# Mutations in a nanobody against an ArsR family transcriptional regulator

The target, an ArsR family transcriptional regulator from Natrialbaceae: MPEQQPSDLEDHPPSTKLVYKVLEYADEPLTQAEIKTEAQLTQRTVYNALGDLQEIDLVESRPYTDDLRKRLYSLK

The starting nanobody, numbered sequentially along the chain: QVQLQESGGGLVQPGGSLRLSCAASGSIDDIEFMGWYRQAPGKQREQVATIDFRGNPAYADSVKGRFTISRDNAKNTVYLQMNSLKPEDTAVYYCNAGYVDDSDERPHSWGQGTQVTVSS

Computed backbone of the complex, before any changes:
């Protein structure tokens, strides 16, 4: 088992686990749109997944430089 | 549809403070962010600050450290605390609400605007 997801994700939906995996394999922080494309999920599902991952302290974000409505996401 | 009502603008001396409010009503369950823009005479409208429904703020460089955006979910109201005001902060301030989306423009609501004037 090359990389096990954190035990904090055990009770979370498959979509949240998938978003975590997308970020785990990324070479760089990703926008919500990039995560949506990679995970093939709806925007709402990605948004909720990222919120849950931030709540359990597995994901962090920072503002995107030129659009205050966008954020970059990465694993902590 | 979402209706937005701004308040709290006015005339203030340099170095002074103002607190803007934006109350949202209507179909508010679809709002994923709210924010403030401003437009000075002869200039393009610019982003000032945003806050998402989880409370994560973001600020334009020109206001960082002086302005604070916050949210009262119980009142569906967003606030902009503006401190250390400068003459260049003079503008009409507009509240904005919509979905968070980094790939598409989505329908969003604008308030009517509230004038902030910082006289030197």
């Amino acid at each position: 088992m090359p990389e096990q997801q954190p035990s904090d994700l055990e009770d979370h939906p498959p979509s949240t686990k998938l978003v975590y995996k997308v970020l785990e394999y990324a070479d760089e922080p990703l926008t919500q749109a990039e995560i949506k494309t990679e995970a093939q999920l709806t925007q709402r599902t990605v948004y909720n997944a990222l919120g849950d991952l931030q709540e359990i302290d597995l994901v962090e974000s920072r503002p995107y430089t030129d659009d205050l409505r966008k954020r970059l996401y990465s694993l902590k | 549809q979402v209706q937005l009502q701004e308040s709290g603008g006015g005339l203030v001396q340099p170095g002074g403070s103002l607190r803007l409010s934006c109350a949202a009503s209507g179909s508010i369950d679809d709002i994923e962010f709210m924010g403030w823009y401003r437009q000075a005479p002869g200039k393009q409208r610019e982003q000032v600050a945003t806050i998402d429904f989880r409370g994560n703020p973001a600020y334009a460089d020109s206001v960082k450290g002086r302005f604070t955006i916050s949210r009262d979910n119980a009142k569906n109201t967003v606030y902009l605390q503006m401190n250390s005001l400068k003459p260049e902060d003079t503008a009409v301030y507009y509240c904005n609400a919509g979905y968070v989306d980094d790939s598409d423009e989505r329908p969003h609501s604008w308030g009517q605007g509230t004038q902030v004037t910082v006289s030197s």

All structures and changes in binding described here are computed predictions, not measurements.

## Trial 1: Thr50 to Gln and Arg106 to Lys

These mutations may leave the binder about as potent as the starting design, which remains the current lead. In CDR2, Thr50 hydrogen bonds to the backbone of target Leu68 and rests against that residue. Gln50 gives up the bond but lies against both Leu68 and Arg69, perhaps an even trade. In CDR3, Arg106 only grazes target Gln43, and Lys106 has no lasting contact.

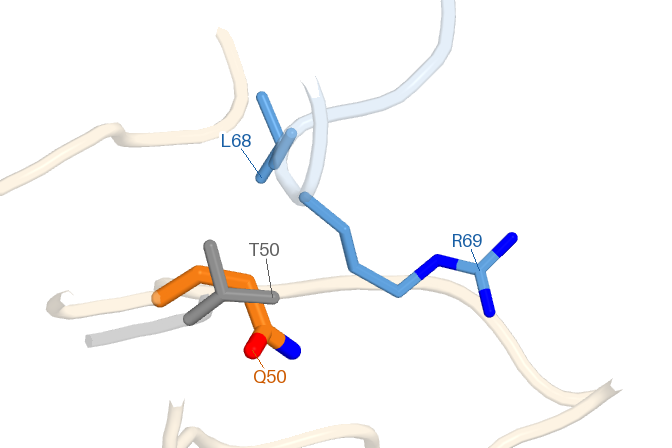
Thr50 to Gln beside target Leu68 and Arg69, with the old side chain gray, the new one orange and target residues blue. Each close-up shows one of several predicted models, with close polar atoms joined by dashes; the text counts only contacts that most of the models share.

## Trial 2: Arg54 to Trp

With Arg54 to Trp in CDR2, predicted association with the target improves greatly, and this variant becomes the current lead. Arg54 lies against target Gly51, whereas Trp54 also covers Tyr47, one helical turn away. Glycine leaves an open patch on the helix, which probably suits a broad, flat ring better than a flexible, charged chain. Binder Asn56 also gains a hydrogen bond to target Gln54.

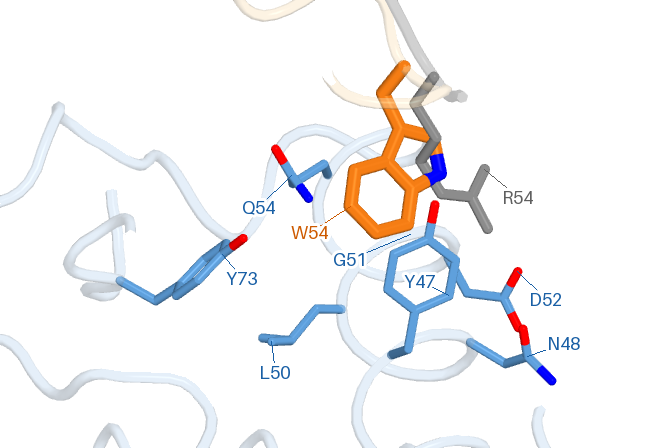
Arg54 to Trp with target Tyr47, Leu50, Gly51, Gln54 and Tyr73.

## Trial 3: Asp102 to Leu and Pro107 to Gln

Relative to the current lead, this CDR3 pair gives a poorer predicted binder and is dropped. Neither position holds a steady contact before or after. Elsewhere, binder Glu32 loses a backbone hydrogen bond to target Tyr47, but other polar contacts appear, so the contacts do not explain the decline.

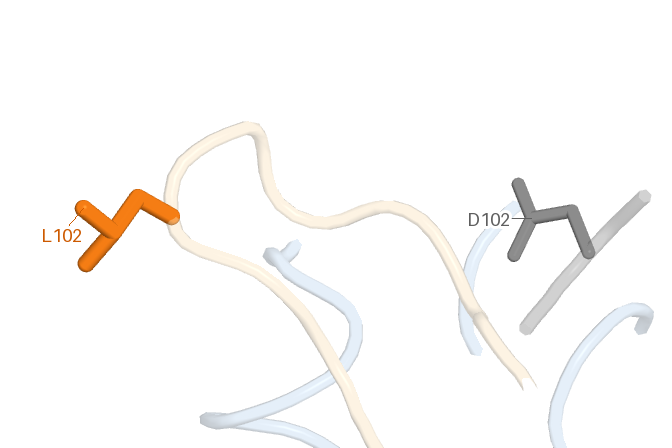
Asp102 to Leu, with the old binder laid onto the new pose and no target residue near enough to draw.

## Trial 4: Tyr59 to His

The Tyr59 to His variant is predicted to perform on par with the current lead and is not kept. Either ring at this CDR2 position just brushes target Leu68. The backbone bond from binder Glu32 to target Tyr47 disappears here too, suggesting that it matters little.

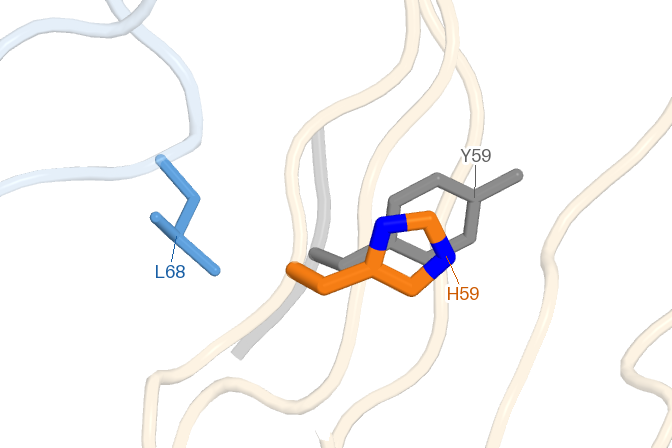
Tyr59 to His beside target Leu68.

## Trial 5: Phe33 to Tyr and Ala58 to Pro

Set against the current lead, this variant is a far weaker predicted binder and is discarded. In the lead, Phe33 of CDR1 leans on target Arg69, and Ala58 of CDR2 nestles against target Pro63 and Leu68. The variant cannot be placed reliably on the target, so its contacts are unknown. Proline may distort a close-fitting backbone, or the added hydroxyl may not fit; the trial cannot separate them.

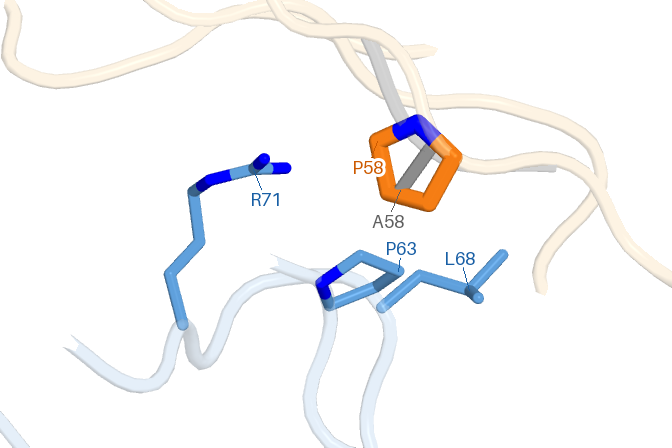
Ala58 to Pro with target Pro63, Leu68 and Arg71.

## Trial 6: Asn56 to Arg

Carrying Asn56 to Arg in CDR2, the binder is probably weaker than the current lead, which stands. Asn56 hydrogen bonds to target Gln54 and lies against Arg71. Arg56 keeps these contacts and adds bonds to target Ser61 and Tyr73, but brings a positive charge close to Arg71. Binder Pro57 also loses its backbone bond to Arg71. Repulsion and that loss plausibly outweigh the new bonds.

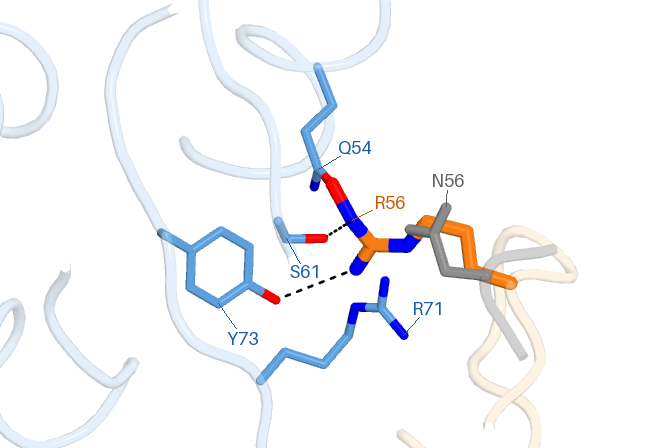
Asn56 to Arg among target Gln54, Ser61, Arg71 and Tyr73.

## Trial 7: Thr50 to Met and Asp102 to Tyr

These mutations may render the binder about as potent as the current lead, and neither is adopted. Like glutamine, Met50 exchanges the hydrogen bond to the target Leu68 backbone for contact with both Leu68 and Arg69. Position 50 thus seems to accept longer uncharged side chains. Tyr102, like the aspartate it replaces, finds no steady partner.

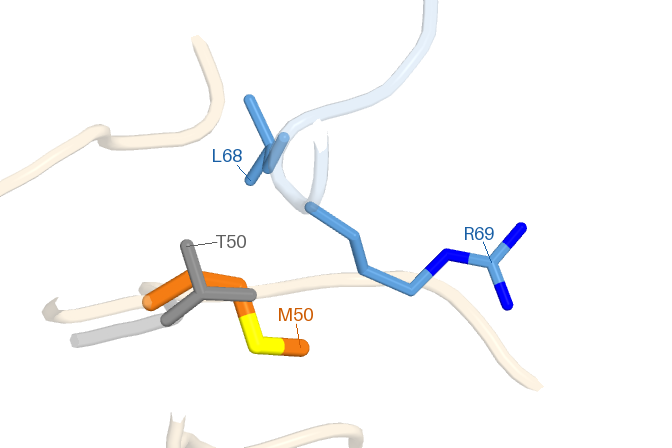
Thr50 to Met beside target Leu68 and Arg69.

## Trial 8: Trp54 to Gln

With Trp54 to Gln, modelled association deteriorates, so tryptophan stays. The glutamine hydrogen bonds to the backbone of target Tyr47 but no longer covers Tyr47 and Gly51 as the ring does. Binder Asn56 also loses its bond to target Gln54. A polar contact appears to be a poor substitute for buried surface here.

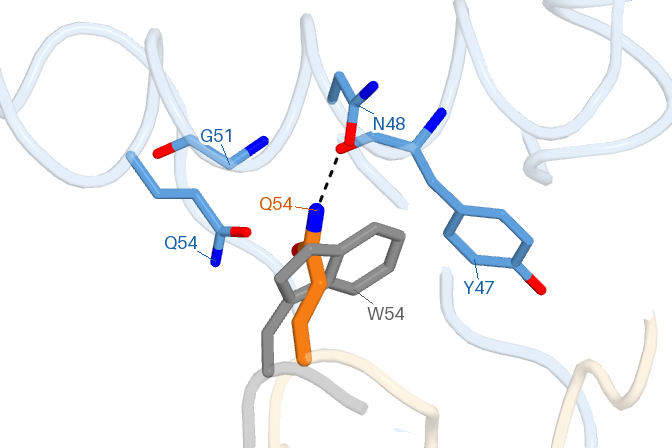
Trp54 to Gln, with the old binder laid onto the new pose, near target Tyr47, Asn48, Gly51 and Gln54.

## Trial 9: Glu32 to Met and Phe53 to Gly

Relative to the current lead, these mutations make a better predicted binder, and both are carried forward. In CDR1, Met32 stays against target Tyr47, without the backbone bond that Glu32 makes. In CDR2, position 53 only skims Tyr47 as either residue. Binder Trp54 now reaches target Tyr73, and binder Asp52 forms a salt bridge with target Arg71. Removing the phenyl ring may let CDR2 settle closer, or methionine may suit the tyrosine better; neither mutation is tested alone.

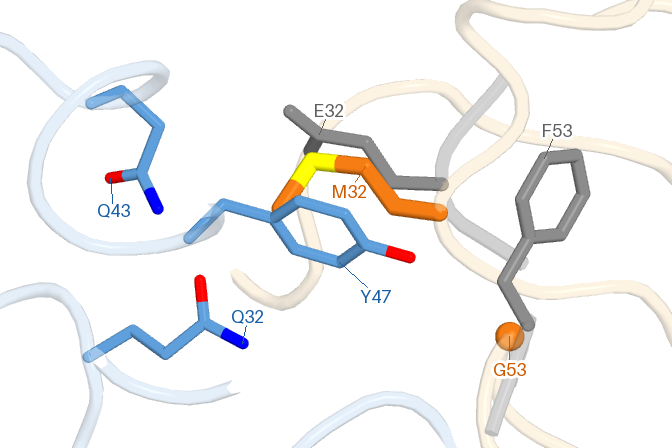
Glu32 to Met and Phe53 to Gly near target Gln32, Gln43 and Tyr47.

## Trial 10: Asp101 to Gly

The Asp101 to Gly variant is expected to perform much like the current lead and is not retained. Asp101 in CDR3 rests on target Gln32, while Gly101 makes only glancing contact with target Gln43 and Arg44. The aspartate side chain seems to contribute little in this design.

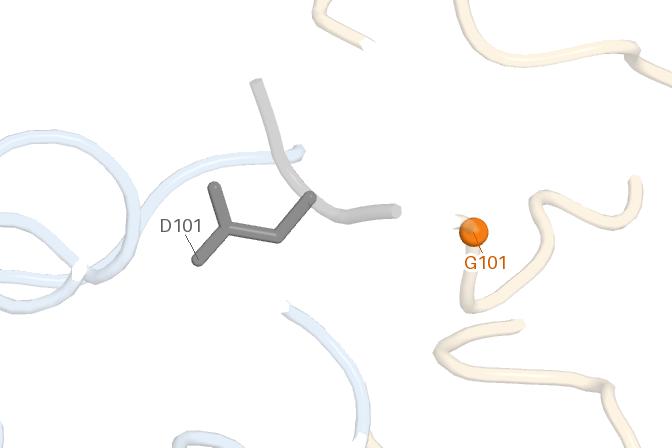
Asp101 to Gly, with the old binder laid onto the new pose and no target residue near enough to draw.

## Trial 11: Asp101 to Gln and His108 to Lys

Set against the current lead, this CDR3 variant is a roughly equivalent predicted binder, so the lead is unchanged. Gln101 leaves target Gln32 and only grazes Arg44. Lys108 loses the faint contact that His108 has with target Arg69. Both positions appear tolerant.

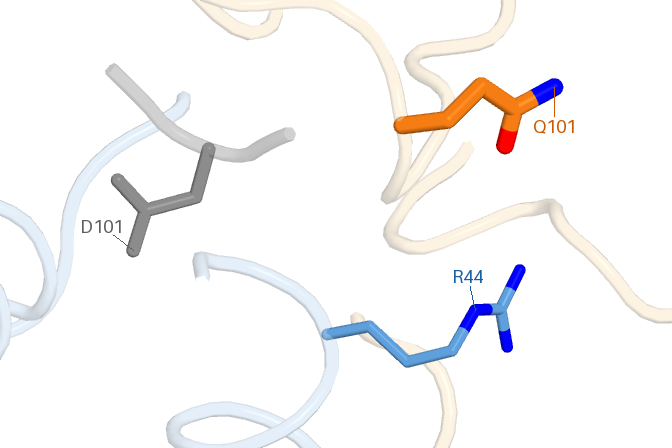
Asp101 to Gln, with the old binder laid onto the new pose, near target Arg44.

## Trial 12: Asp30 to Asn and Asp102 to Glu

Carrying these mutations, the binder is probably little different from the current lead, and they are set aside. In CDR1, the salt bridge from Asp30 to target Arg44 becomes a hydrogen bond from Asn30. Asp102, which in this lead bonds to the backbone of target Ala33 and touches Ala33 and Lys70, gives way to a glutamate lying against target Thr42. Neither original arrangement looks essential.

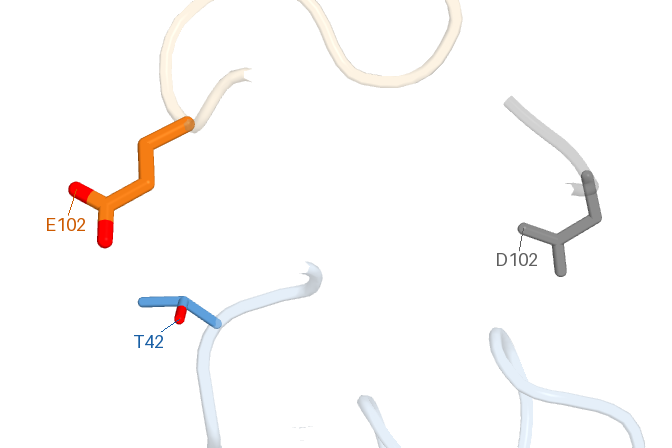
Asp102 to Glu, with the old binder laid onto the new pose, near target Thr42.

## Trial 13: Trp54 to His and Arg106 to Gln

This pair may render the binder less potent than the current lead and is dropped. Trp54 by now spans target Tyr47, Leu50, Gly51, Gln54 and Tyr73, but the smaller His54 covers only Tyr47 and Gly51. Binder Asp52 also loses its salt bridge to target Arg71. Gln106 removes a positive charge near target Arg44, which should if anything help, so the smaller ring is the likelier cause.

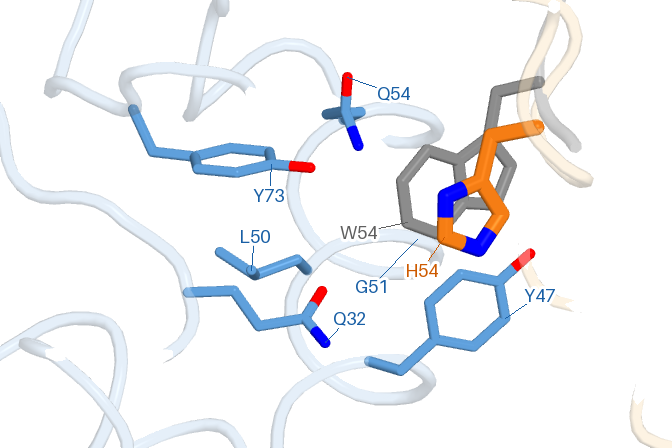
Trp54 to His with target Tyr47, Leu50, Gly51, Gln54 and Tyr73.

## Trial 14: Asn56 to Thr and Val100 to Gln

With these mutations, predicted association deteriorates, and neither is kept. Thr56 makes a backbone hydrogen bond to target Arg71, but lacks the asparagine's packing there and its bond to target Gln54. In CDR3, Val100 rests on target Gln43, whereas Gln100 lies against target Gln32 and hydrogen bonds to it and to Tyr73. The new bonds may not repay the cost of stripping water from these polar groups, though either mutation could be responsible.

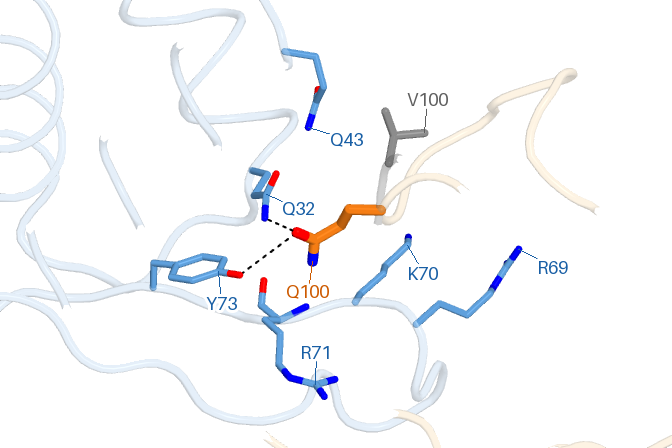
Val100 to Gln near target Gln32, Gln43, Arg71 and Tyr73.

## Trial 15: Thr50 to Asp

Relative to the current lead, Thr50 to Asp makes a far poorer predicted binder and is discarded. Asp50 forms salt bridges with target Arg69 and Arg71, yet abandons Leu68 altogether. Binder Asn56 trades its packing on Arg71 for a backbone bond, and binder Pro57 loses its own. Glutamine and methionine, both tolerated, keep the Leu68 contact. The harm therefore probably comes from losing that contact and burying a charge that disturbs CDR2.

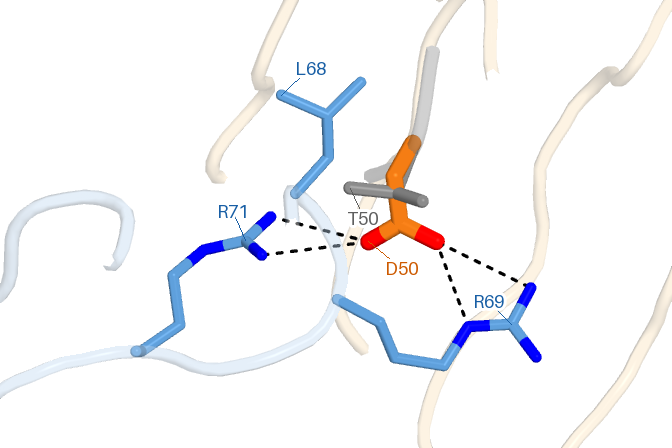
Thr50 to Asp with target Leu68, Arg69 and Arg71.

## Trial 16: Trp54 to Val

The Trp54 to Val variant is predicted to perform worse than the current lead, so tryptophan again stays. Valine touches only target Gly51, giving up Tyr47, Leu50, Gln54 and Tyr73. Hydrophobicity alone seems insufficient: taken with arginine, glutamine and histidine, this points to a need for a large ring.

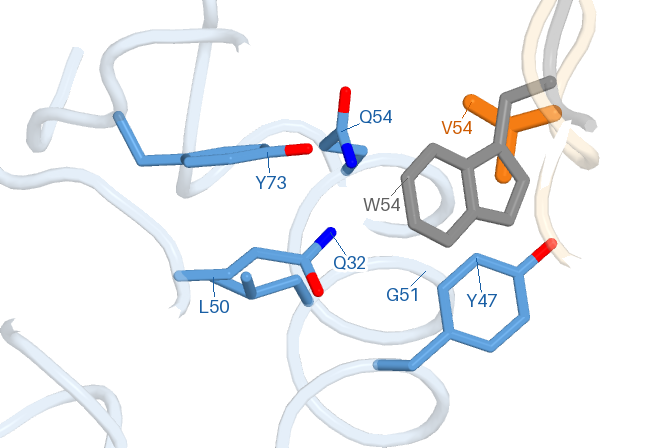
Trp54 to Val with target Tyr47, Leu50, Gly51, Gln54 and Tyr73.

## Trial 17: Asp30 to Ser and His108 to Asp

Set against the current lead, this variant is about equivalent in predicted binding and is not adopted. Ser30 gives up the salt bridge to target Arg44, while Asp108 gains one with target Arg69, which His108 only brushes. The changes may cancel, or both ion pairs may be worth little.

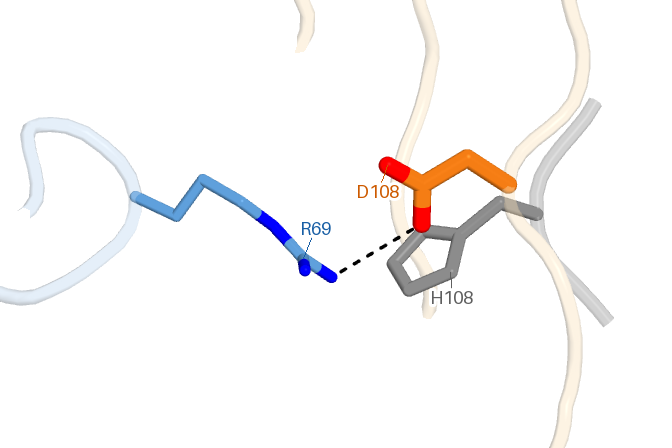
His108 to Asp beside target Arg69.

## Trial 18: Phe33 to Val and Tyr99 to Trp

Carrying these mutations, the binder is probably stronger, and it becomes the current lead. Val33 largely withdraws from target Arg69, where Phe33 rests. In CDR3, Trp99 makes a backbone hydrogen bond to Arg69, whereas Tyr99 has no steady contact. Binder Asp29 gains a salt bridge to target Arg44, and binder Ile31 settles against Gln43 and Arg44. Contacts from binder Met32, Asp52 and Asn56 are lost. The benefit may come from reseating the loops, and cannot be assigned to either mutation.

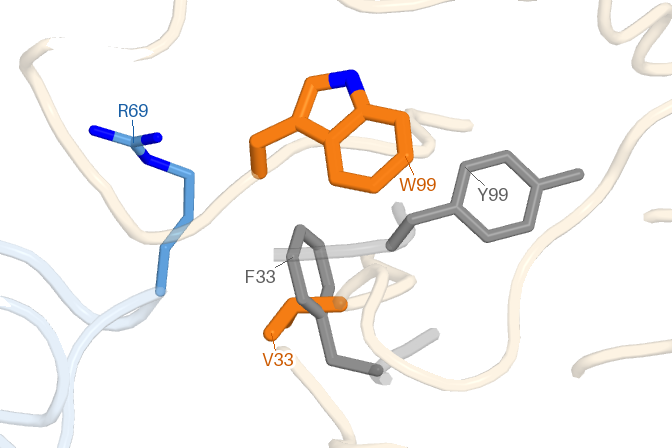
Phe33 to Val and Tyr99 to Trp beside target Arg69.

## Trial 19: Gly53 to Tyr and Val100 to Lys

These mutations may render the binder far less potent than the current lead, and both are dropped. Tyr53 presses on target Tyr47, which Gly53 hardly meets. Lys100 leaves the valine's contact with target Gln32 and only skims Gln43. Binder Asp29 and Ile31 lose their hold on target Arg44, and Ile31 also leaves Gln43. Bulk at 53 may displace CDR1, or lysine may be unwelcome on this positively charged face.

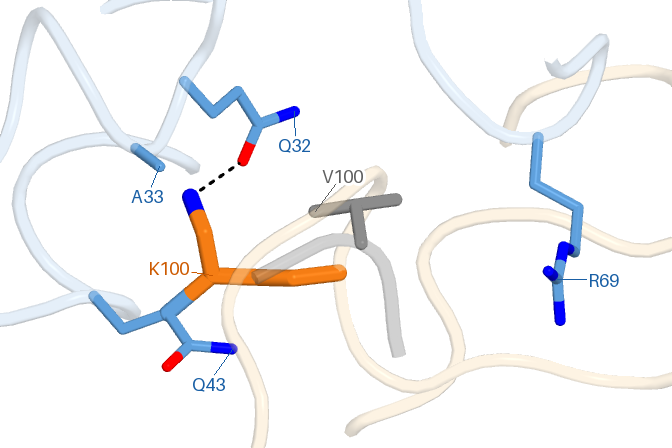
Val100 to Lys near target Gln32, Ala33, Gln43 and Arg69.

## The final design

The best design comes from trial 18 and carries Glu32 to Met, Phe33 to Val, Phe53 to Gly, Arg54 to Trp and Tyr99 to Trp. It is predicted to bind far better than the starting nanobody, with a confidently modelled interface.

Its sequence: QVQLQESGGGLVQPGGSLRLSCAASGSIDDIMVMGWYRQAPGKQREQVATIDGWGNPAYADSVKGRFTISRDNAKNTVYLQMNSLKPEDTAVYYCNAGWVDDSDERPHSWGQGTQVTVSS

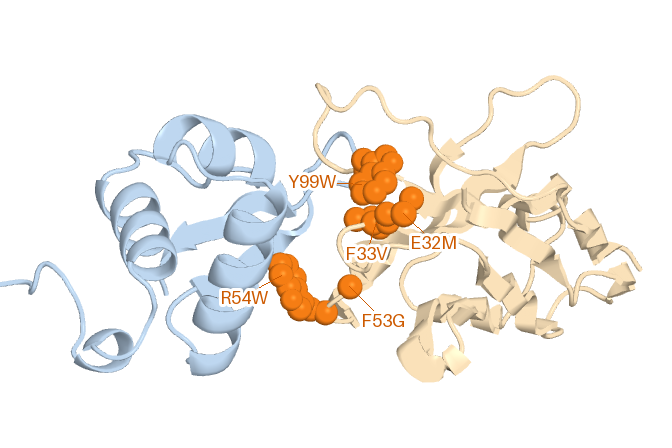
The final complex, with the target pale blue, the binder pale orange and side chains that differ from the start as orange spheres.

## What the predictions favor against this target

The clearest preference is for tryptophan at binder position 54, spread over target Tyr47, Leu50, Gly51, Gln54 and Tyr73. Every design with a smaller or non-aromatic residue there fares worse.

A second anchor surrounds target Leu68, held by the binder's framework Gln47, Thr50 and Ala58, while binder Asn56 and Pro57 engage target Arg71. The predictions favor an uncharged residue at 50 that stays against Leu68, and asparagine at 56.

Binder Asp29, Asp30 and Ile31 meet the target helix around Arg44, and the backbone of binder Trp99 bonds to target Arg69. Met32 with Gly53, and Val33 with Trp99, are favored as pairs. Binder Asp101 pairs with target Lys36, and Asp102 with Arg69 and Lys70, although earlier leads tolerate substitutions at 30, 101, 102 and 108.

The predictions argue against aspartate at 50 and arginine at 56. They also disfavor Tyr33 with Pro58, Tyr53 with Lys100, Thr56 with Gln100, and Leu102 with Gln107, each tested only as a pair. Throughout, extra hydrogen bonds and salt bridges are a poor guide to predicted binding when they come at the expense of close packing.